Biochemist: The target is a DUF302 domain-containing protein from Halomonadaceae: MKRSFLPMAILALTAGAPVLAEPPRTVPSGILHRISQDDVAEVDRRLREAIDRRGLRLMTVIDHAENAAGAGLELPETRTFLFGNPAIGTPMMQCAGSLALDLPQKMVVRTTSEGTRLEWNDPHYLADRHGLGDCELPLDKVAGVLAGLAEEAASS

The starting minibinder is: LEEELKKIRQYADDLVDVILQAQALGEDSLYQRAGQAFAQVVQFRKDFRSFPEEERQRRAEEFRDAMQALLRALQAELAAIKAALQ

Computed backbone of the complex, before any changes:
């Protein structure tokens, strides 16, 4: 009898306003992003050029909106670019084989109400996920390469 | 010891730059050699924790010096290729 009355009422109201519970914003997602005011087609073109110019190999692009249409569903323009460099990725996977779940690196380019959103994985998040600390990989350098791709693709 | 390990970390960063530039230029031999050097740096850092404590300073110094010489040679080759394309 008492447990149905006390715990929920106290816990539900102590967090403050019943703003229908905004969750804590500090939960790390490992997702980095950048916004472009150009459309997906323009960002796509610049990203392909940046990948090639920076010595990365574009392995595939998944057109999620096209796939959705094939299933009779609608999705705003959403493309996932898979790219990498085996000379960099192979030693990282030798450190922890499970990293193959998250490599090659990838970037999503998608339409939003705020513009074209570019999203990618934080290499530090991936390192924590796969326990890569023993190898002391150049994670800041990798992060800089990915951020540089996104910056170049997002800007004219 | 920390100084040596800091240099070795910097060499890994520098090798990533050589790898990417060699790939962008289509320089397969330089690309492969830079990739092999990078793999050696990653393997050294992994193995370092297994070294006896009394050997760590000496092994880090030896690896730092060998990798510095290799990196300088790779960077010089990259620079020469880029100059030839100007």
């Amino acid at each position: 009898m008492k447990r149905s009355f006390l715990p929920m009422a106290i816990l539900a109201l102590t967090a403050g306003a019943p703003v229908l519970a905004e969750p804590p914003r500090t939960v790390p997602s490992g997702i980095l992003h950048r916004i472009s005011q150009d459309d997906v087609a323009e960002v796509d073109r610049r990203l392909r050029e940046a990948i090639d110019r920076r010595g990365l190999r574009l392995m595939t692009v998944i057109d999620h909106a096209e796939n959705a249409a094939g299933a009779g569903l609608e999705l705003p323009e959403t493309r996932t670019f898979l790219f990498g460099n085996p000379a960099i990725g192979t030693p990282m996977m030798q450190c922890a084989g499970s990293l193959a779940l998250d490599l090659p690196q990838k970037m999503v380019v998608r339409t939003t109400s705020e513009g074209t959103r570019l999203e990618w994985n934080d290499p530090h998040y991936l390192a924590d996920r796969h326990g890569l600390g023993d190898c002391e990989l150049p994670l800041d350098k990798v992060a800089g390469v990915l951020a540089g791709l996104a910056e170049e693709a997002a800007s004219s | 010891l920390e100084e040596e390990l800091k240099k070795i970390r910097q060499y890994a960063d520098d090798l990533v730059d050589v790898i990417l530039q060699a790939q962008a230029l289509g320089e397969d031999s330089l690309y492969q050699r830079a990739g092999q050097a990078f793999a050696q740096v990653v393997q050294f850092r992994k193995d370092f924790r297994s070294f006896p404590e009394e050997e760590r300073q000496r092994r880090a110094e030896e690896f730092r010096d060998a990798m510095q010489a290799l990196l300088r040679a790779l960077q010089a080759e990259l620079a020469a290729i880029k100059a030839a394309l100007q």

Structural biologist: Every structure and binding outcome here is computed rather than measured.

Biochemist: I'm worried p.Leu20Asn might wreck binding. Should I be?

Structural biologist: Yes, binding is predicted to worsen greatly. Leu20, in the binder's first helix, nestles against the target's Leu56, Asn85, Ile88 and Val145. Asparagine offers only a hydrogen bond to Asn85, probably poor compensation for leaving that largely hydrophobic patch.

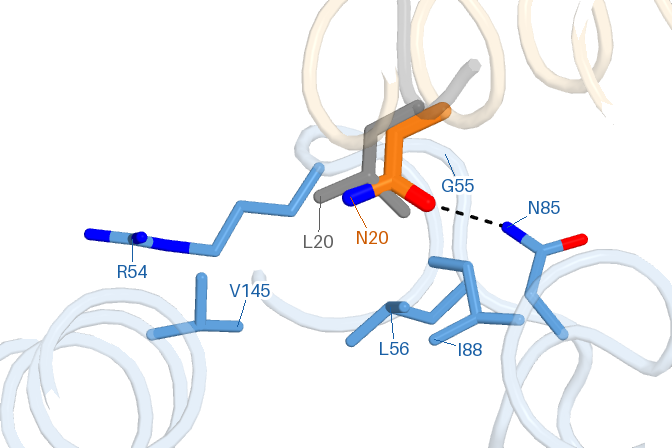
Binder edit p.Leu20Asn near target Leu56, Asn85, Ile88 and Val145, with the old side chain gray, the new orange and target residues blue. Only one of the repeated predictions is pictured each time, with dashes for its possible hydrogen bonds; the description keeps to bonds found in a majority of the models.

Biochemist: Is p.Asp13Gln + p.Ile19Met + p.Arg49Met deleterious to binding?

Structural biologist: Yes, strongly so in the prediction. Gln13 adds a hydrogen bond to the target's Lys141 backbone, and Met19 keeps isoleucine's contacts with target Ala87 and Ile88. In the second helix, Met49 forfeits arginine's salt bridge to target Asp134. That may matter, but this candidate doesn't isolate it.

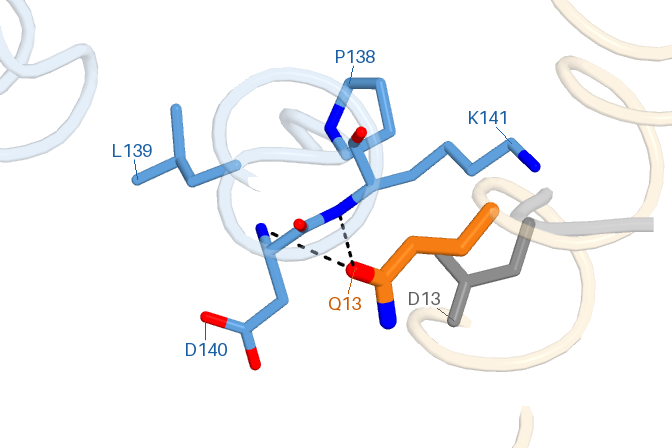
Binder edit p.Asp13Gln near target Pro138 and Lys141.

Biochemist: Suppose p.Asp13Trp + p.Leu20Val + p.Phe38Leu were present. Would this become a poorer binder?

Structural biologist: Yes, a far poorer one is predicted. The edits enlarge the residue beside target Lys141 and shrink two hydrophobic side chains that meet target Ile88. No reliable pose emerges, so contacts can't explain the result.

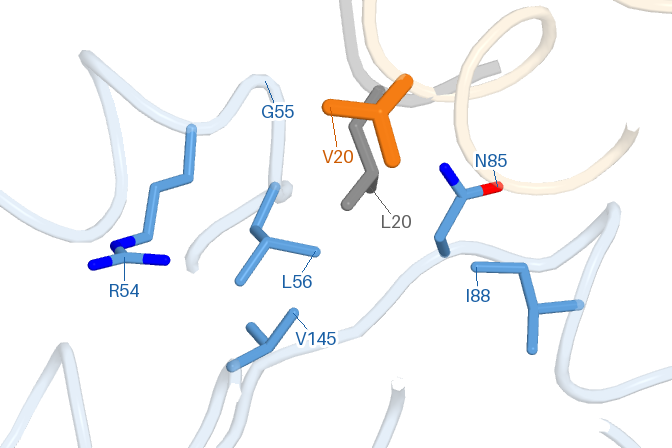
Binder edit p.Leu20Val near target Leu56, Ile88 and Val145.

Biochemist: Is p.Ala12Leu + p.Val16Tyr + p.Tyr31Phe likely to gain or lose affinity?

Structural biologist: It's predicted to lose affinity. Leu12 moves from alanine's partner, target Pro138, to Glu136. Tyr16 reaches beyond target Lys141 to Ile88, Pro138, Val142 and Val145, while the binder's Leu20 loses Leu56 and Ile88, perhaps through crowding. Phe31 lacks the hydroxyl for hydrogen bonds to target Asn85 and the Ala87 backbone. Either loss could contribute.

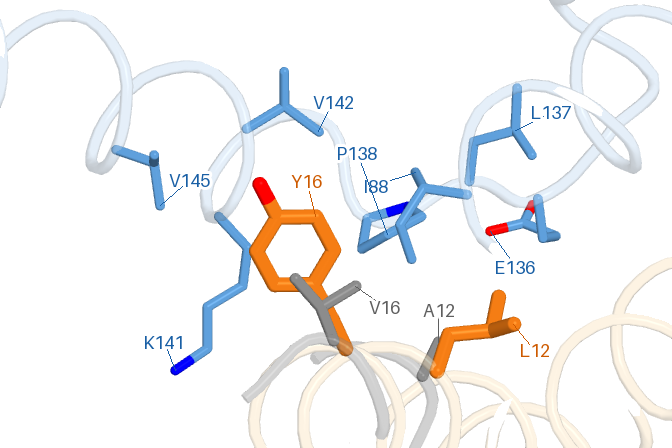
Binder edits p.Val16Tyr + p.Ala12Leu near target Ile88, Glu136, Pro138 and Lys141.

Biochemist: Is binding lost with p.Ile19Phe + p.Leu20Phe + p.Lys46Arg?

Structural biologist: Yes, modelled binding declines steeply. Ile19 and Leu20 both meet target Ile88, where adjacent rings might be too bulky, and Lys46 normally hydrogen-bonds to the target's Gln94 backbone. The candidate's placement is too uncertain to test that idea.

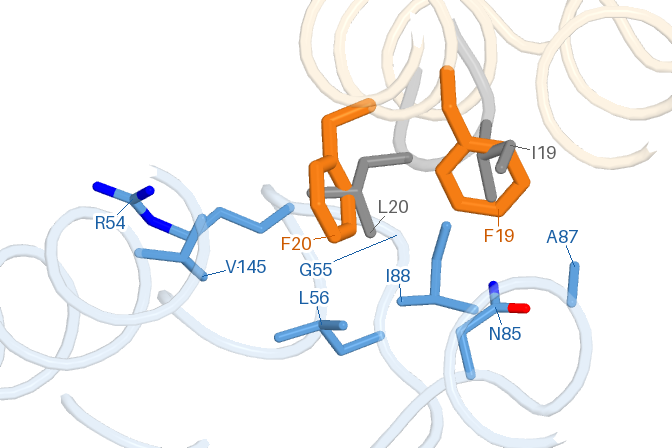
Binder edits p.Leu20Phe + p.Ile19Phe near target Leu56, Ala87 and Ile88.

Biochemist: Should I worry about p.Phe38Val?

Structural biologist: Yes, binding is expected to worsen. From the binder's second helix, Phe38 spans target Ile88, Pro91 and Pro138, whereas valine reaches only Pro91. Nearby contacts rearrange, but apparently can't replace the ring's broad nonpolar surface.

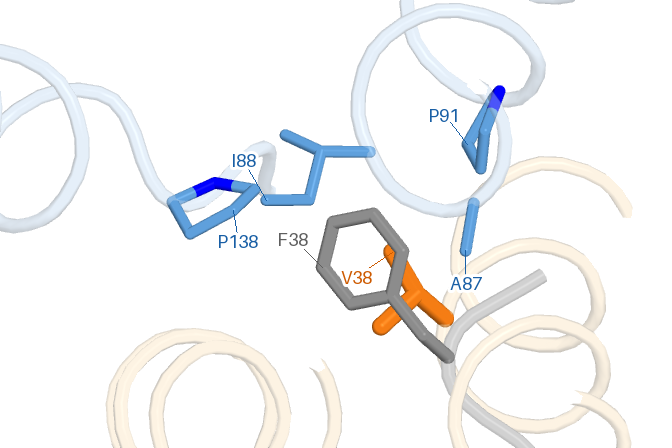
Binder edit p.Phe38Val near target Ile88, Pro91 and Pro138.

Biochemist: Is p.Leu20Gln + p.Gln23Arg + p.Lys46Arg deleterious?

Structural biologist: Yes, it's predicted to be very deleterious. Arg23 still meets target Gly55, and Arg46 keeps the hydrogen bond to the target's Gln94 backbone while adding contact with Cys95. Gln20 only grazes leucine's hydrophobic patch, making it the likeliest cause, though the edits come together.

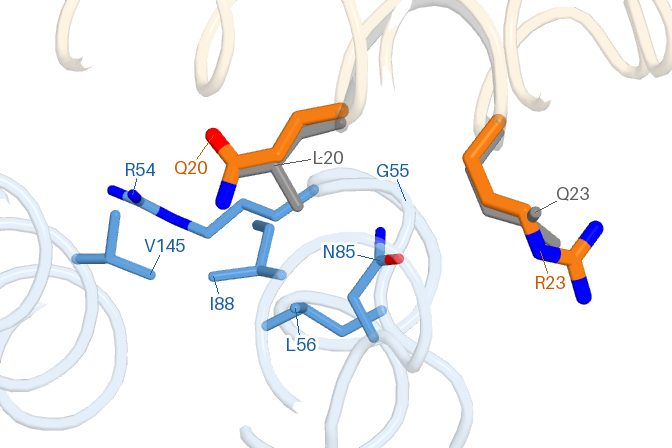
Binder edits p.Leu20Gln + p.Gln23Arg near target Gly55, Leu56 and Ile88.

Biochemist: Suppose we had p.Asp13Met + p.Gly35Phe + p.Val42Leu. Would the binder be poorer?

Structural biologist: Yes, much poorer, by prediction. Asp13 ordinarily lies against target Lys141, Gly35 skims Ala87, and Val42 meets Pro91 and Leu137. All three grow, so crowding is conceivable, but there's no trustworthy pose to show it.

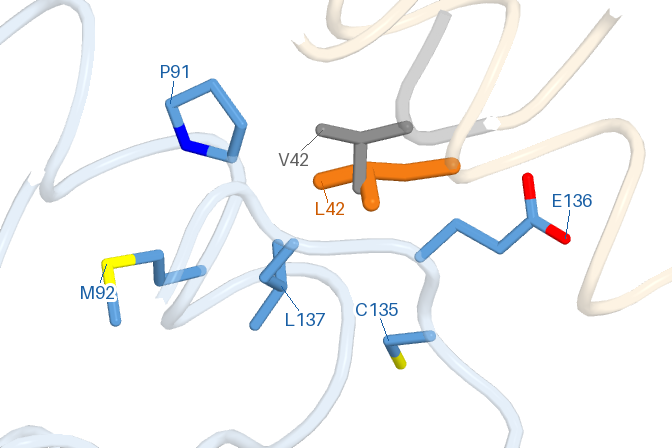
Binder edit p.Val42Leu near target Pro91 and Leu137.

Biochemist: Would p.Leu20Phe alone gain or lose affinity?

Structural biologist: It's expected to lose a great deal. Phenylalanine retains leucine's partners, target Leu56, Asn85, Ile88 and Val145, so the contacts don't explain the drop. I infer that shape matters here as well as hydrophobicity.

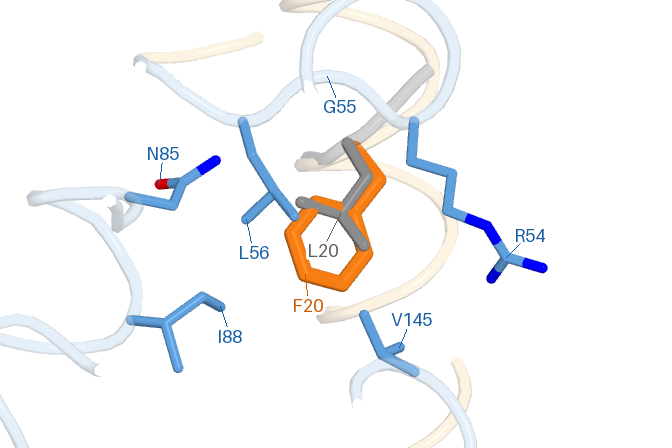
Binder edit p.Leu20Phe near target Leu56, Asn85, Ile88 and Val145.

Biochemist: Is binding lost with p.Val42Arg?

Structural biologist: Yes, predicted binding falls sharply. Arginine keeps valine's contact with target Pro91 but loses Leu137. Along the same binder helix, Ala39 leaves Pro91, and Lys46 loses both Cys135 and its hydrogen bond to Gln94. A long, charged side chain seems to disrupt this compact nonpolar site.

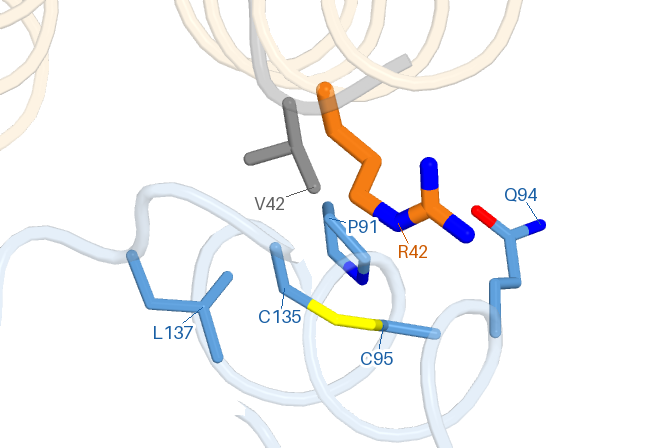
Binder edit p.Val42Arg near target Pro91, Gln94, Cys135 and Leu137.

Biochemist: I'm worried about p.Leu20Gln by itself. Should I be?

Structural biologist: Yes, binding is predicted to become much worse. Glutamine merely brushes target Leu56, Asn85, Ile88 and Val145, where leucine sits snugly. As with asparagine, a polar amide seems ill-suited, and this edit could suffice to explain the earlier candidate containing it.

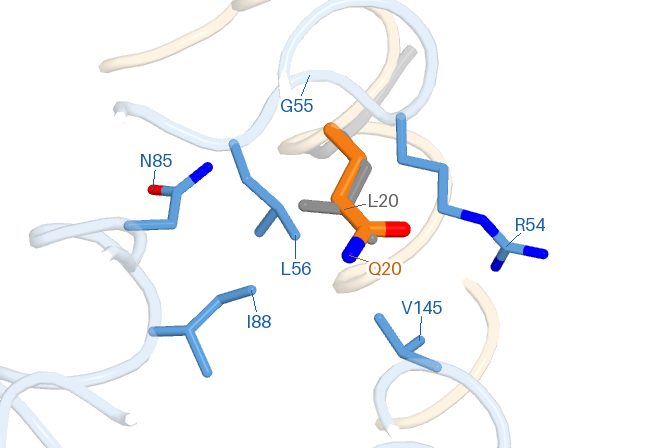
Binder edit p.Leu20Gln near target Leu56, Asn85, Ile88 and Val145.

Biochemist: Is p.Leu20Tyr + p.Ala24Leu + p.Tyr31Leu deleterious?

Structural biologist: Yes, it's computed to be deleterious, and the pose shifts. Tyr20 keeps target Leu56, Ile88 and Val145, and Leu24 rests against target Arg53, which alanine hardly reaches. Leu31 gives up tyrosine's hydrogen bonds and nearly leaves target Asn85 and Ala87. The drop is smaller than with Phe20 alone, but no single edit can be credited.

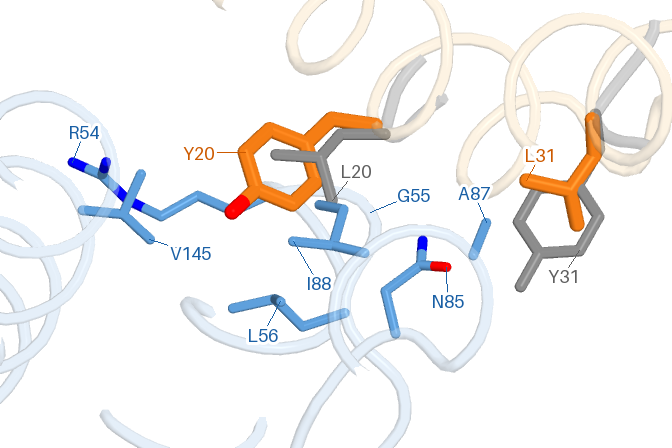
Binder edits p.Leu20Tyr + p.Tyr31Leu near target Leu56, Asn85, Ala87 and Ile88, with the old binder laid onto the new pose.

Biochemist: Suppose p.Val16Ile + p.Leu20Val + p.Arg45Lys were present. A poorer binder?

Structural biologist: Yes, a far poorer one in the model. Ile16 adds target Ile88 and Pro138 to its Lys141 contact. However, the shorter Val20 scarcely reaches leucine's patch, and Lys45 stays against target Glu136 without arginine's salt bridge. I suspect Val20, given the other results there. The working design is still the starting sequence.

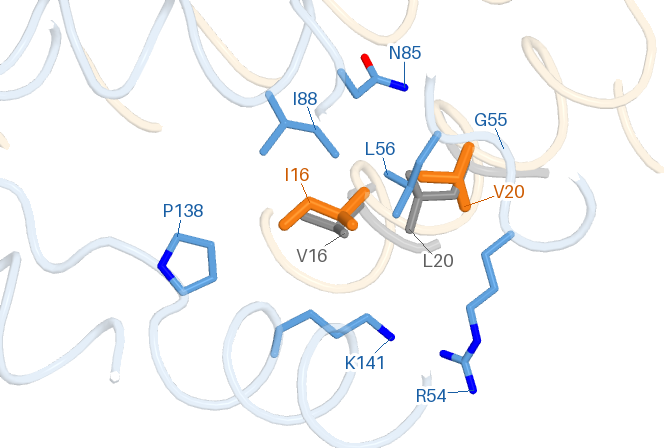
Binder edits p.Leu20Val + p.Val16Ile near target Leu56, Ile88, Pro138 and Lys141.

Biochemist: Is p.Tyr31His likely to gain or lose affinity?

Structural biologist: It's predicted to gain affinity, and becomes the working design. In the second helix, histidine keeps tyrosine's hydrogen bond to target Asn85 and still lies against Asn85 and Ala87, though the Ala87 backbone bond goes. Elsewhere, binder Arg45 gains target Cys135 and binder Leu20 loses Asn85. These contacts don't clearly explain the gain. Perhaps a smaller ring fits better while still hydrogen-bonding, which phenylalanine and leucine side chains can't do.

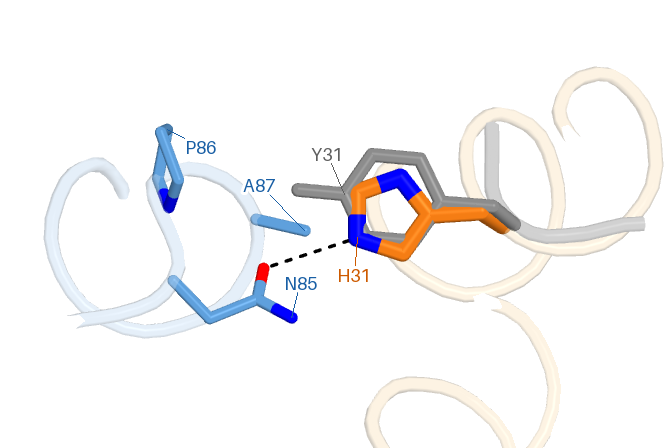
Binder edit p.Tyr31His near target Asn85, Pro86 and Ala87.

Biochemist: Is binding lost on adding p.Ala12Arg + p.Arg45Leu + p.Arg49Lys?

Structural biologist: No, predicted binding improves, and all three edits join the working design. Where alanine meets only target Pro138, Arg12 stretches along Glu136, Leu137 and Pro138 and hydrogen-bonds to the Glu136 backbone. Leu45 gives up the Glu136 salt bridge but stays in contact, and Lys49 preserves the bridge to target Asp134. Binder Lys46 switches its backbone hydrogen bond from Gln94 to Cys95. Arg12's reach plausibly helps, though its contribution isn't isolated.

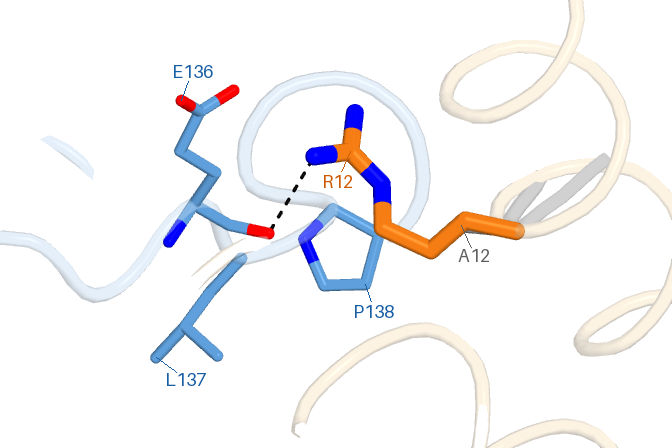
Binder edit p.Ala12Arg near target Glu136, Leu137 and Pro138.

Biochemist: Which design is best overall?

Structural biologist: The one carrying p.Ala12Arg + p.Tyr31His + p.Arg45Leu + p.Arg49Lys, with a confidently modelled interface and far better predicted binding than the start: LEEELKKIRQYRDDLVDVILQAQALGEDSLHQRAGQAFAQVVQFLKDFKSFPEEERQRRAEEFRDAMQALLRALQAELAAIKAALQ

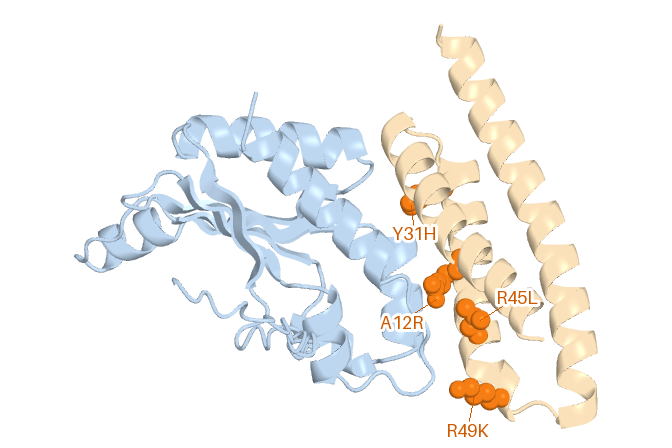
The whole final complex, with the target pale blue, the binder pale orange and side chains differing from the start as orange spheres.

Biochemist: What does this target want from a binder?

Structural biologist: The predictions favor a closely fitted nonpolar center: binder Leu20 against target Leu56 and Ile88, a broad ring at 38 across Ile88, Pro91 and Pro138, and compact Val42 beside Pro91. Binder Val16 and Ile19 flank it.

Around that, they favor a small hydrogen-bonding ring at 31 for target Asn85 and, as a set, Arg12, Leu45 and Lys49 along the target's loop from Asp134 to Pro138. The best design keeps salt bridges from binder Arg9, Asp17 and Lys49 to target Glu136, Lys141 and Asp134, respectively, while the one from position 45 appears dispensable in that setting.

They argue against polar or aromatic replacements for Leu20, and probably valine too, against shrinking Phe38 to valine, and against arginine at 42. Extra contacts elsewhere don't rescue the candidates that disturb those positions.